Designing a minibinder against a Synergistota FAD-binding protein

This site on the FAD-binding FR-type domain-containing protein from Synergistota posed a problem of mixed chemistry. Glycine-rich stretches presented bare backbone, while leucines, valines and prolines lay among arginines, so a binder had to cover nonpolar surface and accommodate polar groups at once. Every structure and binding outcome described here was computed rather than measured.

The target sequence: MTNCNCNAQEVNDYILPVVKNKKLAERLYWMTFEAPALAESVRAGHSIMVFPNHETDPLLGRPFAVADADAARGEISLCYVLVGRGTEMMSRVSAGAKLRVRGFLGKPCPDTDDELILAGGGVGAAALMMKKRERRERSSLYIGMPGRGYEGYAEEILSIHPDAKIFADDGSFGEGDSMFKVLPRPLGEGVQAWCCGPGGFLEAMRCHYVDTPRRLYYLLDKRMACGYGGCMGCVIETANGLKRVCVDQSLFRADEVNIHDN

The starting design, a helical minibinder of 85 residues: SDIFDEIEKLFEKLIKKNSINFFIQELLEASQEELEEIQEQYKIDGDPKEYKELLKMLLEDVMDFMAEEDEEAYKELEKIKNKIR

Computed backbone of the complex, before any changes:
């Protein structure tokens, strides 16, 4: 969808077996595909397009950031919210069934020698979790969620990243009700913070790290860029001009972008 | 204004209202994508009865989530859904 006019790497269609489609919360699911080739090449910042219906082609694909990759098992996973016909059809898919998948969309997040603080929540935390896998010992993962009813999501994250810090807004489990009470500040030399979430969360991160604004980065995806207005082709305004999120860049320094809804 | 425009404006309002809630934001953004699909299918040669059912289903999904999160949003969604006949 967003890849037709860019210098992106090769994008292919695959027919992939679903090996797990697990309900984590009332409207939250974790889907895992058998995909050995994709599991070896996926990077943080990549998304895939999932097509919920093989037999009739009226449905557009649904994009999802890749939330986990296990190269040894040849598996990739995503997290999705159940709303509308497309994801409802996805929620009915049994293990063993096959779906058409297109990937990868987007560009991988850049490498860095810096230590990473990875902060976010919801399904937008997918790239953060992928980056945690790439940077196991030189990164810390902080994930927020509502609390009661989301224990299954916390369990899934912790099964993959046992040192992740989970924050339940209602205080029912995890490390407390707000990551802002424990996120280290200021960001030291050789430390960056990467974050993904709704605009209010991103603004709170900016305020939290006001003393080191050049060390805070936003992970943005197609939907976030479109939600910030003016996006014909997923374009966002930056200090260095207009950028296409899914093609040009997915990681943006917080002091170089305007994320306010106007 | 048409019903698609009304739903879109309400979704945008709710996204702004819930600017720190990860899952409400994800739900509403996914709902915007579903709304766009329904609208595109209708433009191509959609059966008016079918797209109205799809819109009702979408609104009901959002309403089910909002029932315990934002009662005002639930009522606004229900009002729009009731216009779809």
């Amino acid at each position: 969808m967003t890849n037709c006019n860019c210098n992106a790497q090769e994008v292919n269609d695959y027919i992939l077996p679903v090996v797990k489609n697990k309900k984590l919360a009332e409207r939250l699911y974790w889907m895992t595909f058998e995909a050995p080739a994709l599991a070896e090449s996926v990077r943080a910042g990549h998304s895939i397009m999932v097509f919920p219906n093989h037999e009739t082609d009226p449905l557009l694909g649904r994009p999802f950031a890749v939330a986990d990759a296990d190269a040894a098992r040849g598996e990739i996973s995503l997290c999705y919210v159940l709303v509308g016909r497309g994801t409802e059809m996805m929620s009915r898919v049994s293990a063993g069934a096959k779906l058409r998948v297109r990937g990868f969309l987007g560009k991988p997040c850049p490498d860095t020698d810096d230590e990473l603080i990875l902060a976010g929540g919801g399904v937008g935390a997918a790239a953060l979790m992928m980056k945690k896998r790439e940077r196991r010992e030189r990164s810390s993962l902080y994930i927020g969620m509502p609390g009661r009813g989301y224990e299954g999501y916390a369990e899934e994250i912790l099964s993959i990243h046992p040192d992740a810090k989970i924050f339940a807004d209602d205080g029912s489990f995890g490390e407390g009700d707000s990551m802002f009470k424990v996120l280290p500040r200021p960001l030291g030399e050789g430390v960056q913070a990467w974050c993904c979430g709704p605009g209010g969360f991103l603004e709170a991160m900016r305020c939290h790290y006001v003393d080191t604004p050049r060390r805070l980065y936003y992970l943005l995806d197609k939907r976030m860029a479109c939600g910030y207005g003016g996006c014909m082709g997923c374009v966002i305004e930056t200090a260095n001009g207009l950028k296409r999120v899914c093609v040009d860049q997915s990681l943006f320094r917080a002091d170089e972008v305007n994320i306010h809804d106007n | 204004s048409d019903i698609f425009d009304e739903i879109e404006k309400l979704f945008e309002k709710l996204i702004k209202k819930n600017s720190i809630n990860f899952f409400i934001q994800e739900l509403l953004e996914a709902s915007q994508e579903e709304l766009e699909e329904i609208q595109e299918q209708y433009k191509i040669d959609g059966d008016p009865k079918e797209y109205k059912e799809l819109l009702k289903m979408l609104l009901e999904d959002v309403m089910d989530f909002m029932a315990e999160e934002d009662e005002e949003a639930y009522k606004e969604l229900e009002k729009i859904k009731n216009k779809i006949r």

Each step mutated the working design, meaning the best binder so far. The first changed Ser19 to Tyr and Gln41 to Tyr. Ser19, in a loop, made a backbone hydrogen bond with target Gly200, while Gln41, on helix 2, grazed target Pro58, Leu59 and Arg85. On this prediction, the pair would make binding far weaker. The variant could not be placed reliably, perhaps because one of the bulky rings lacked room.

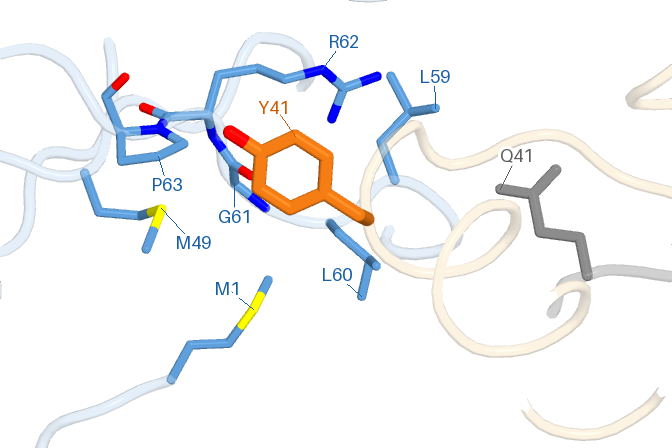
Gln41 to Tyr, laid onto the earlier pose near target Leu59, Leu60 and Arg62, with the old side chain gray, the new one orange and target residues blue. Throughout, dashed lines are the polar contacts of just the one model drawn; only those that persist from model to model count as bonds in the text.

Next came Leu27 to Val and Phe65 to Asp. Leu27, on helix 2, lay against target Val81 and Val83, and Phe65, on helix 3, against target Arg27. With both in place, the binder was predicted to fall far short of the working design. No dependable pose emerged. Both mutations removed nonpolar surface, a plausible cause, though neither could be blamed individually.

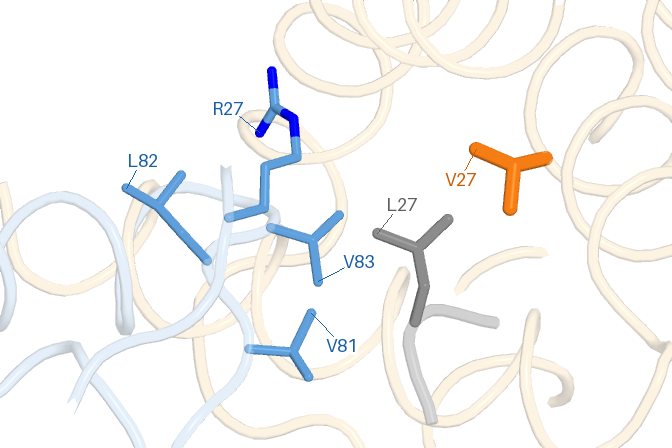
Leu27 to Val, laid onto the earlier pose beside target Val81 and Val83.

The third step combined Glu12 to Lys with Phe23 to Gln. Glu12, on helix 1, had no steady partner, whereas Phe23, on helix 2, nestled among target Leu28, Gly122, Met145, Pro146, Tyr150 and Tyr153. The variant's modelled affinity seemed far lower than the working design's, and its position was uncertain. Putting a polar amide into that largely nonpolar pocket was the likelier cause.

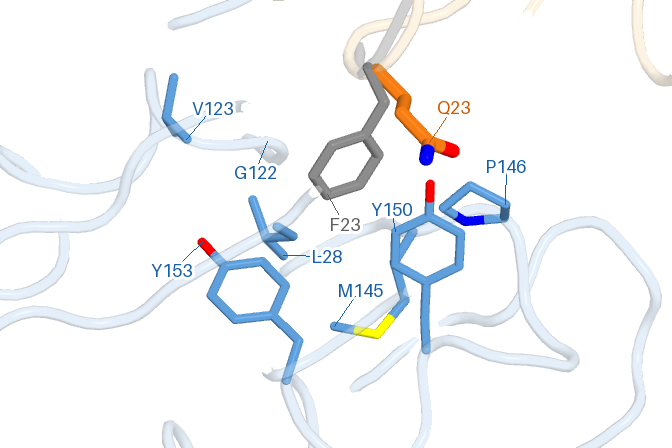
Phe23 to Gln, overlaid on the earlier pose among target Pro146, Tyr150 and Tyr153.

Leu54 to Val shortened a helix 3 residue that just brushed target Arg85. There was reason to expect binding to be neither appreciably stronger nor weaker. Val54 rested against that arginine, and binder Glu34 gained contact with target Arg62, apparently to little effect. Leucine stayed.

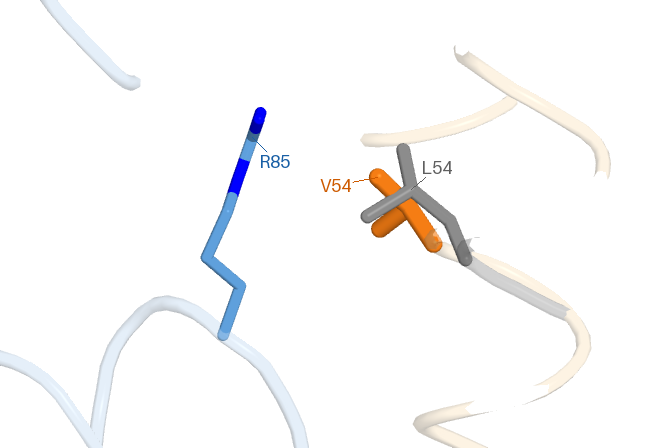
Leu54 to Val beside target Arg85.

Leu58 to Ser and Asp61 to Tyr followed, both on helix 3. Leu58 skimmed target Val83 and Gly84. Asp61 touched target Val83, formed a salt bridge with target Arg27 and hydrogen-bonded to the backbone of target Gly84. By this prediction, the mutations would weaken binding. No trustworthy pose was available to explain it, although tyrosine could not have kept the salt bridge.

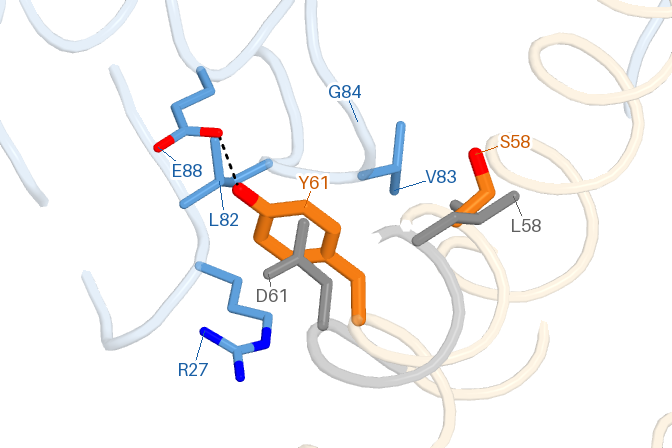
Asp61 to Tyr and Leu58 to Ser near target Arg27, Val83 and Gly84.

Glu37 to Ile replaced a helix 2 residue that formed a salt bridge with target Arg62. With isoleucine in place, the binder outperformed the working design in the prediction, and succeeded it. Ile37 lay against target Leu60 and Arg62, suggesting that covering the leucine and the arginine's aliphatic stem was worth more than pairing charges. Elsewhere, the salt bridge to target Arg223 passed from binder Glu33 to Glu36, and binder Phe23 lost some pocket contacts.

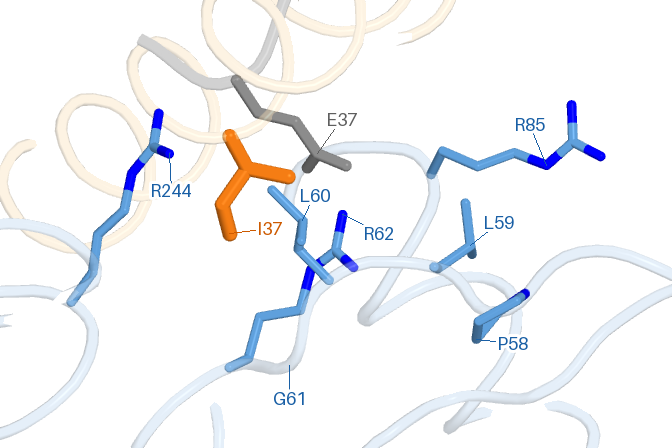
Glu37 to Ile beside target Leu60 and Arg62.

With Ile37 carried forward, the next step changed Ile20 to Leu and Asp61 to Ile. Ile20, in the loop, touched target Gly200, and Asp61 still linked target Arg27 and Gly84. The variant's computed affinity appeared lower than the working design's. Leu20 kept the glycine contact, and Ile61 still touched target Arg27 and Val83, but the salt bridge and hydrogen bond were gone, which probably accounted for the decline.

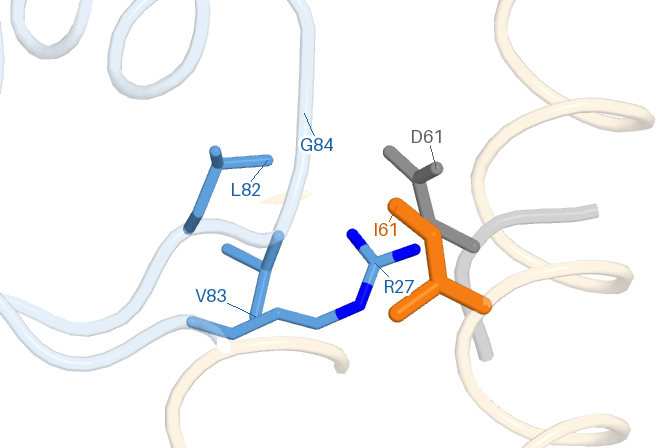
Asp61 to Ile near target Arg27, Val83 and Gly84.

Asp61 to Ile was then made alone, replacing the same partner of target Arg27 and Gly84. There was reason to expect weaker binding from this mutation by itself. Both polar links vanished again, and new contacts from binder Ala30 and Leu58 to target Val83, and from binder Glu50 to target Arg85, did not compensate. Here the carboxylate seemed to earn its place by satisfying a charge and a backbone amide together.

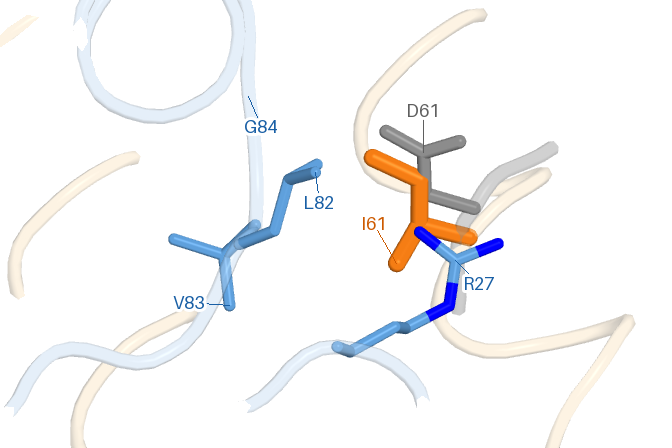
Asp61 to Ile with target Arg27, Leu82, Val83 and Gly84.

Phe22 to Ser came with Asp61 to Leu. Phe22, on helix 2, lay among target Gly120, Gly121, Gly144, Gly197, Pro198 and Phe201, while Asp61 held its usual polar partners. On this prediction, binding would be far weaker. The variant found no convincing placement. Losing a ring that covered the glycine-rich surface probably compounded the loss of the carboxylate.

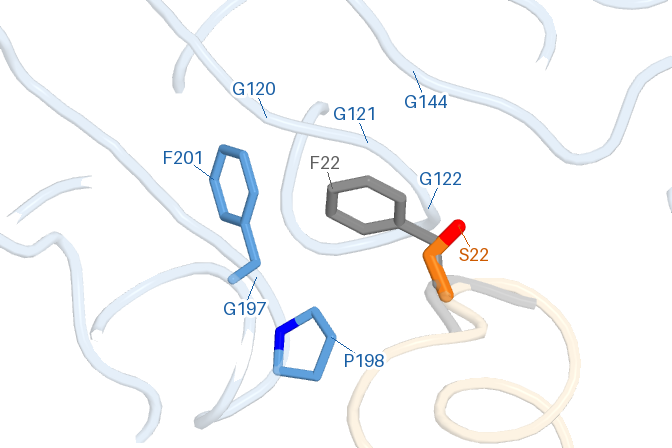
Phe22 to Ser, laid onto the earlier pose near target Gly121, Pro198 and Phe201.

The tenth step changed Phe22 to Tyr and Glu36 to His. Phe22 occupied that same glycine-rich surface, and Glu36, further along helix 2, paired with target Arg223. With these in place, the binder was predicted to outperform the working design by a wide margin, and both were kept. The pose shifted: Tyr22 lay against target Gly200 and Phe201, and His36 only grazed target Ala225. Binder Ser19 and Ile20 let go of target Gly200, while binder Gln25 and Glu29 gained hydrogen bonds to the backbone of target Gly200 and Gly199, respectively. This reseating of helix 2 may explain the gain, but neither mutation could be credited alone.

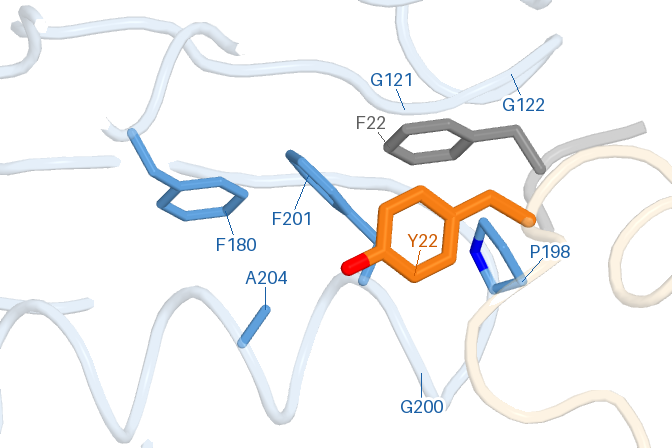
Phe22 to Tyr near target Pro198, Gly200 and Phe201.

On that background came Tyr22 to Lys and Ile37 to Tyr. Tyr22 covered target Gly200 and Phe201, and Ile37 now reached target Ala225 as well as Leu60 and Arg62. The variant's predicted affinity looked far lower than the working design's, and its pose was unresolved. Lysine offered no flat ring, and tyrosine may have been too large at position 37; either could have been responsible.

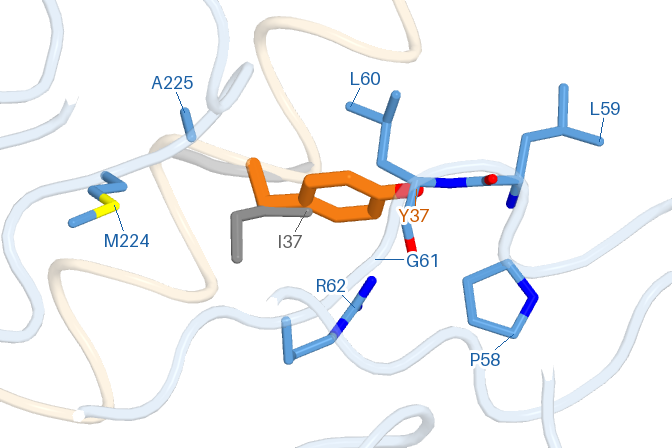
Ile37 to Tyr, overlaid on the earlier pose near target Leu60, Arg62 and Ala225.

Ile37 to Gly altered only the residue lying against target Leu60, Arg62 and Ala225. There was reason to expect much weaker binding. No reliable complex was obtained. Glycine offered no side chain to cover the patch, and its flexibility may also have loosened helix 2.

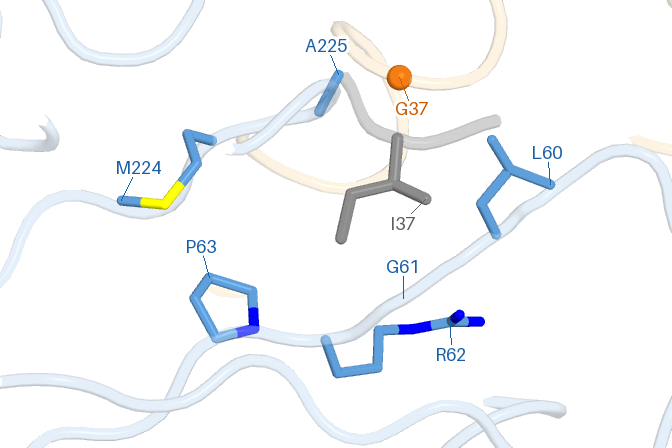
Ile37 to Gly near target Leu60, Arg62 and Ala225.

Glu50 to Gln changed a helix 3 residue that sat against the like-charged target Asp57. On this prediction, it would make binding little different. Gln50 hydrogen-bonded to the aspartate, and binder Tyr22 gained contact with target Pro198, but binder Gln41 lost a hydrogen bond to the backbone of target Leu59. These changes may have cancelled, and Glu50 stayed.

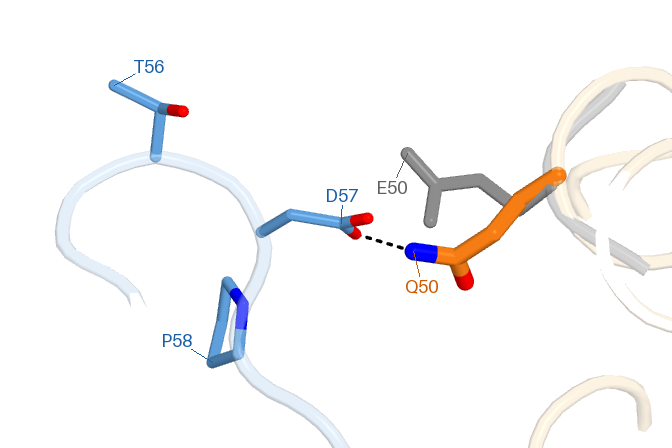
Glu50 to Gln beside target Thr56, Asp57 and Pro58.

Glu40 to Arg reversed the charge of a helix 2 residue resting on target Cys231. With arginine in place, the binder was computed to underperform the working design badly. Arg40 made only glancing contact with target Leu60 and Cys231, and the hydrogen bond from binder Gln41 moved from the backbone of target Leu59 to that of Pro58. Length or charge may have disturbed the fit, but these modest shifts did not explain so large a loss.

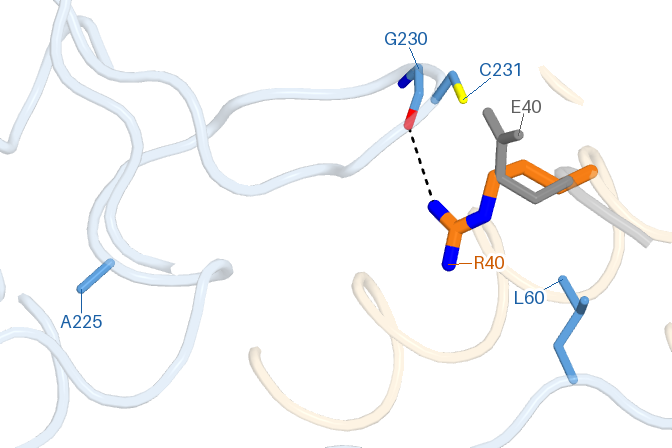
Glu40 to Arg near target Leu60 and Cys231.

Glu26 to Leu was paired with Phe65 to Val. Glu26, on helix 2, touched target Val123, and Phe65 still lay against target Arg27. Seemingly, the variant's modelled affinity was far below the working design's. It could not be positioned with confidence. Leucine may have suited the nearby target backbone poorly, or valine may have failed to cover the arginine as the ring had.

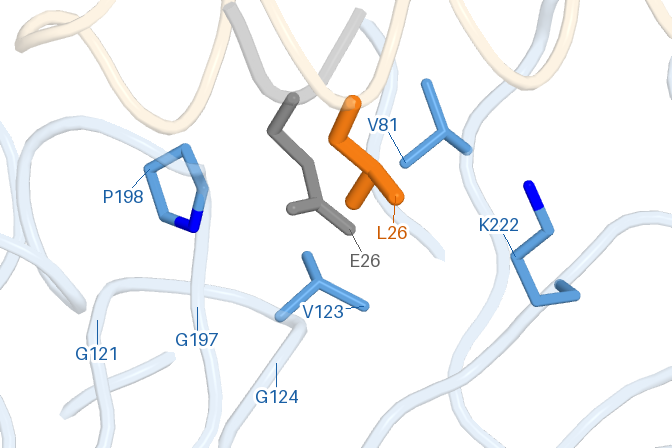
Glu26 to Leu near target Val123, Gly124 and Lys222.

The best design overall carried Phe22 to Tyr, Glu36 to His and Glu37 to Ile. It was predicted to bind far better than the starting design, with a confidently modelled interface.

Its sequence: SDIFDEIEKLFEKLIKKNSINYFIQELLEASQEELHIIQEQYKIDGDPKEYKELLKMLLEDVMDFMAEEDEEAYKELEKIKNKIR

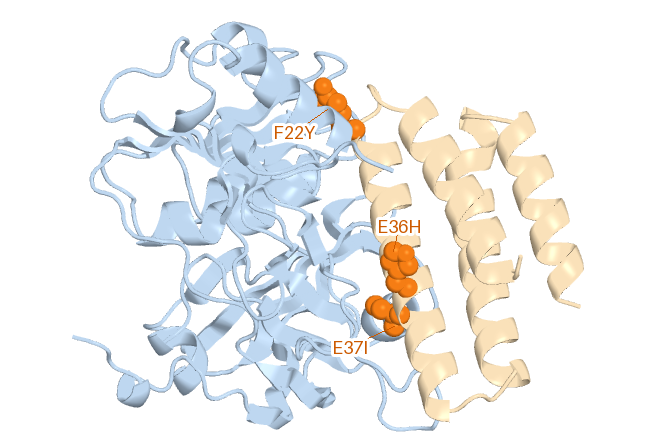
The whole final complex, with the target pale blue, the binder pale orange and the side chains that differ from the start as orange spheres.

The predictions favored an interface carried by binder helix 2 and supported by helix 3. On helix 2, they preferred an aliphatic side chain at position 37, against target Leu60, Arg62 and Ala225, where isoleucine beat both glutamate and glycine. They also favored aromatic rings at binder positions 22 and 23, against target Phe201 and Tyr150 respectively, and Leu27 against target Val81, although that evidence came from paired mutations. In the best model, binder Gln25, Glu29 and Gln41 hydrogen-bonded to target backbone, and binder Glu34 paired with target Arg62.

On helix 3, the predictions favored Asp61, linking target Arg27 and the Gly84 backbone, with binder Asp64 and Phe65 meeting the same arginine. Binder positions 50 and 54 tolerated conservative changes. The clearest things to avoid were glycine at 37, arginine at 40 and a nonpolar replacement for Asp61; with less certainty, the predictions also argued against giving up the rings at 22, 23 and 65.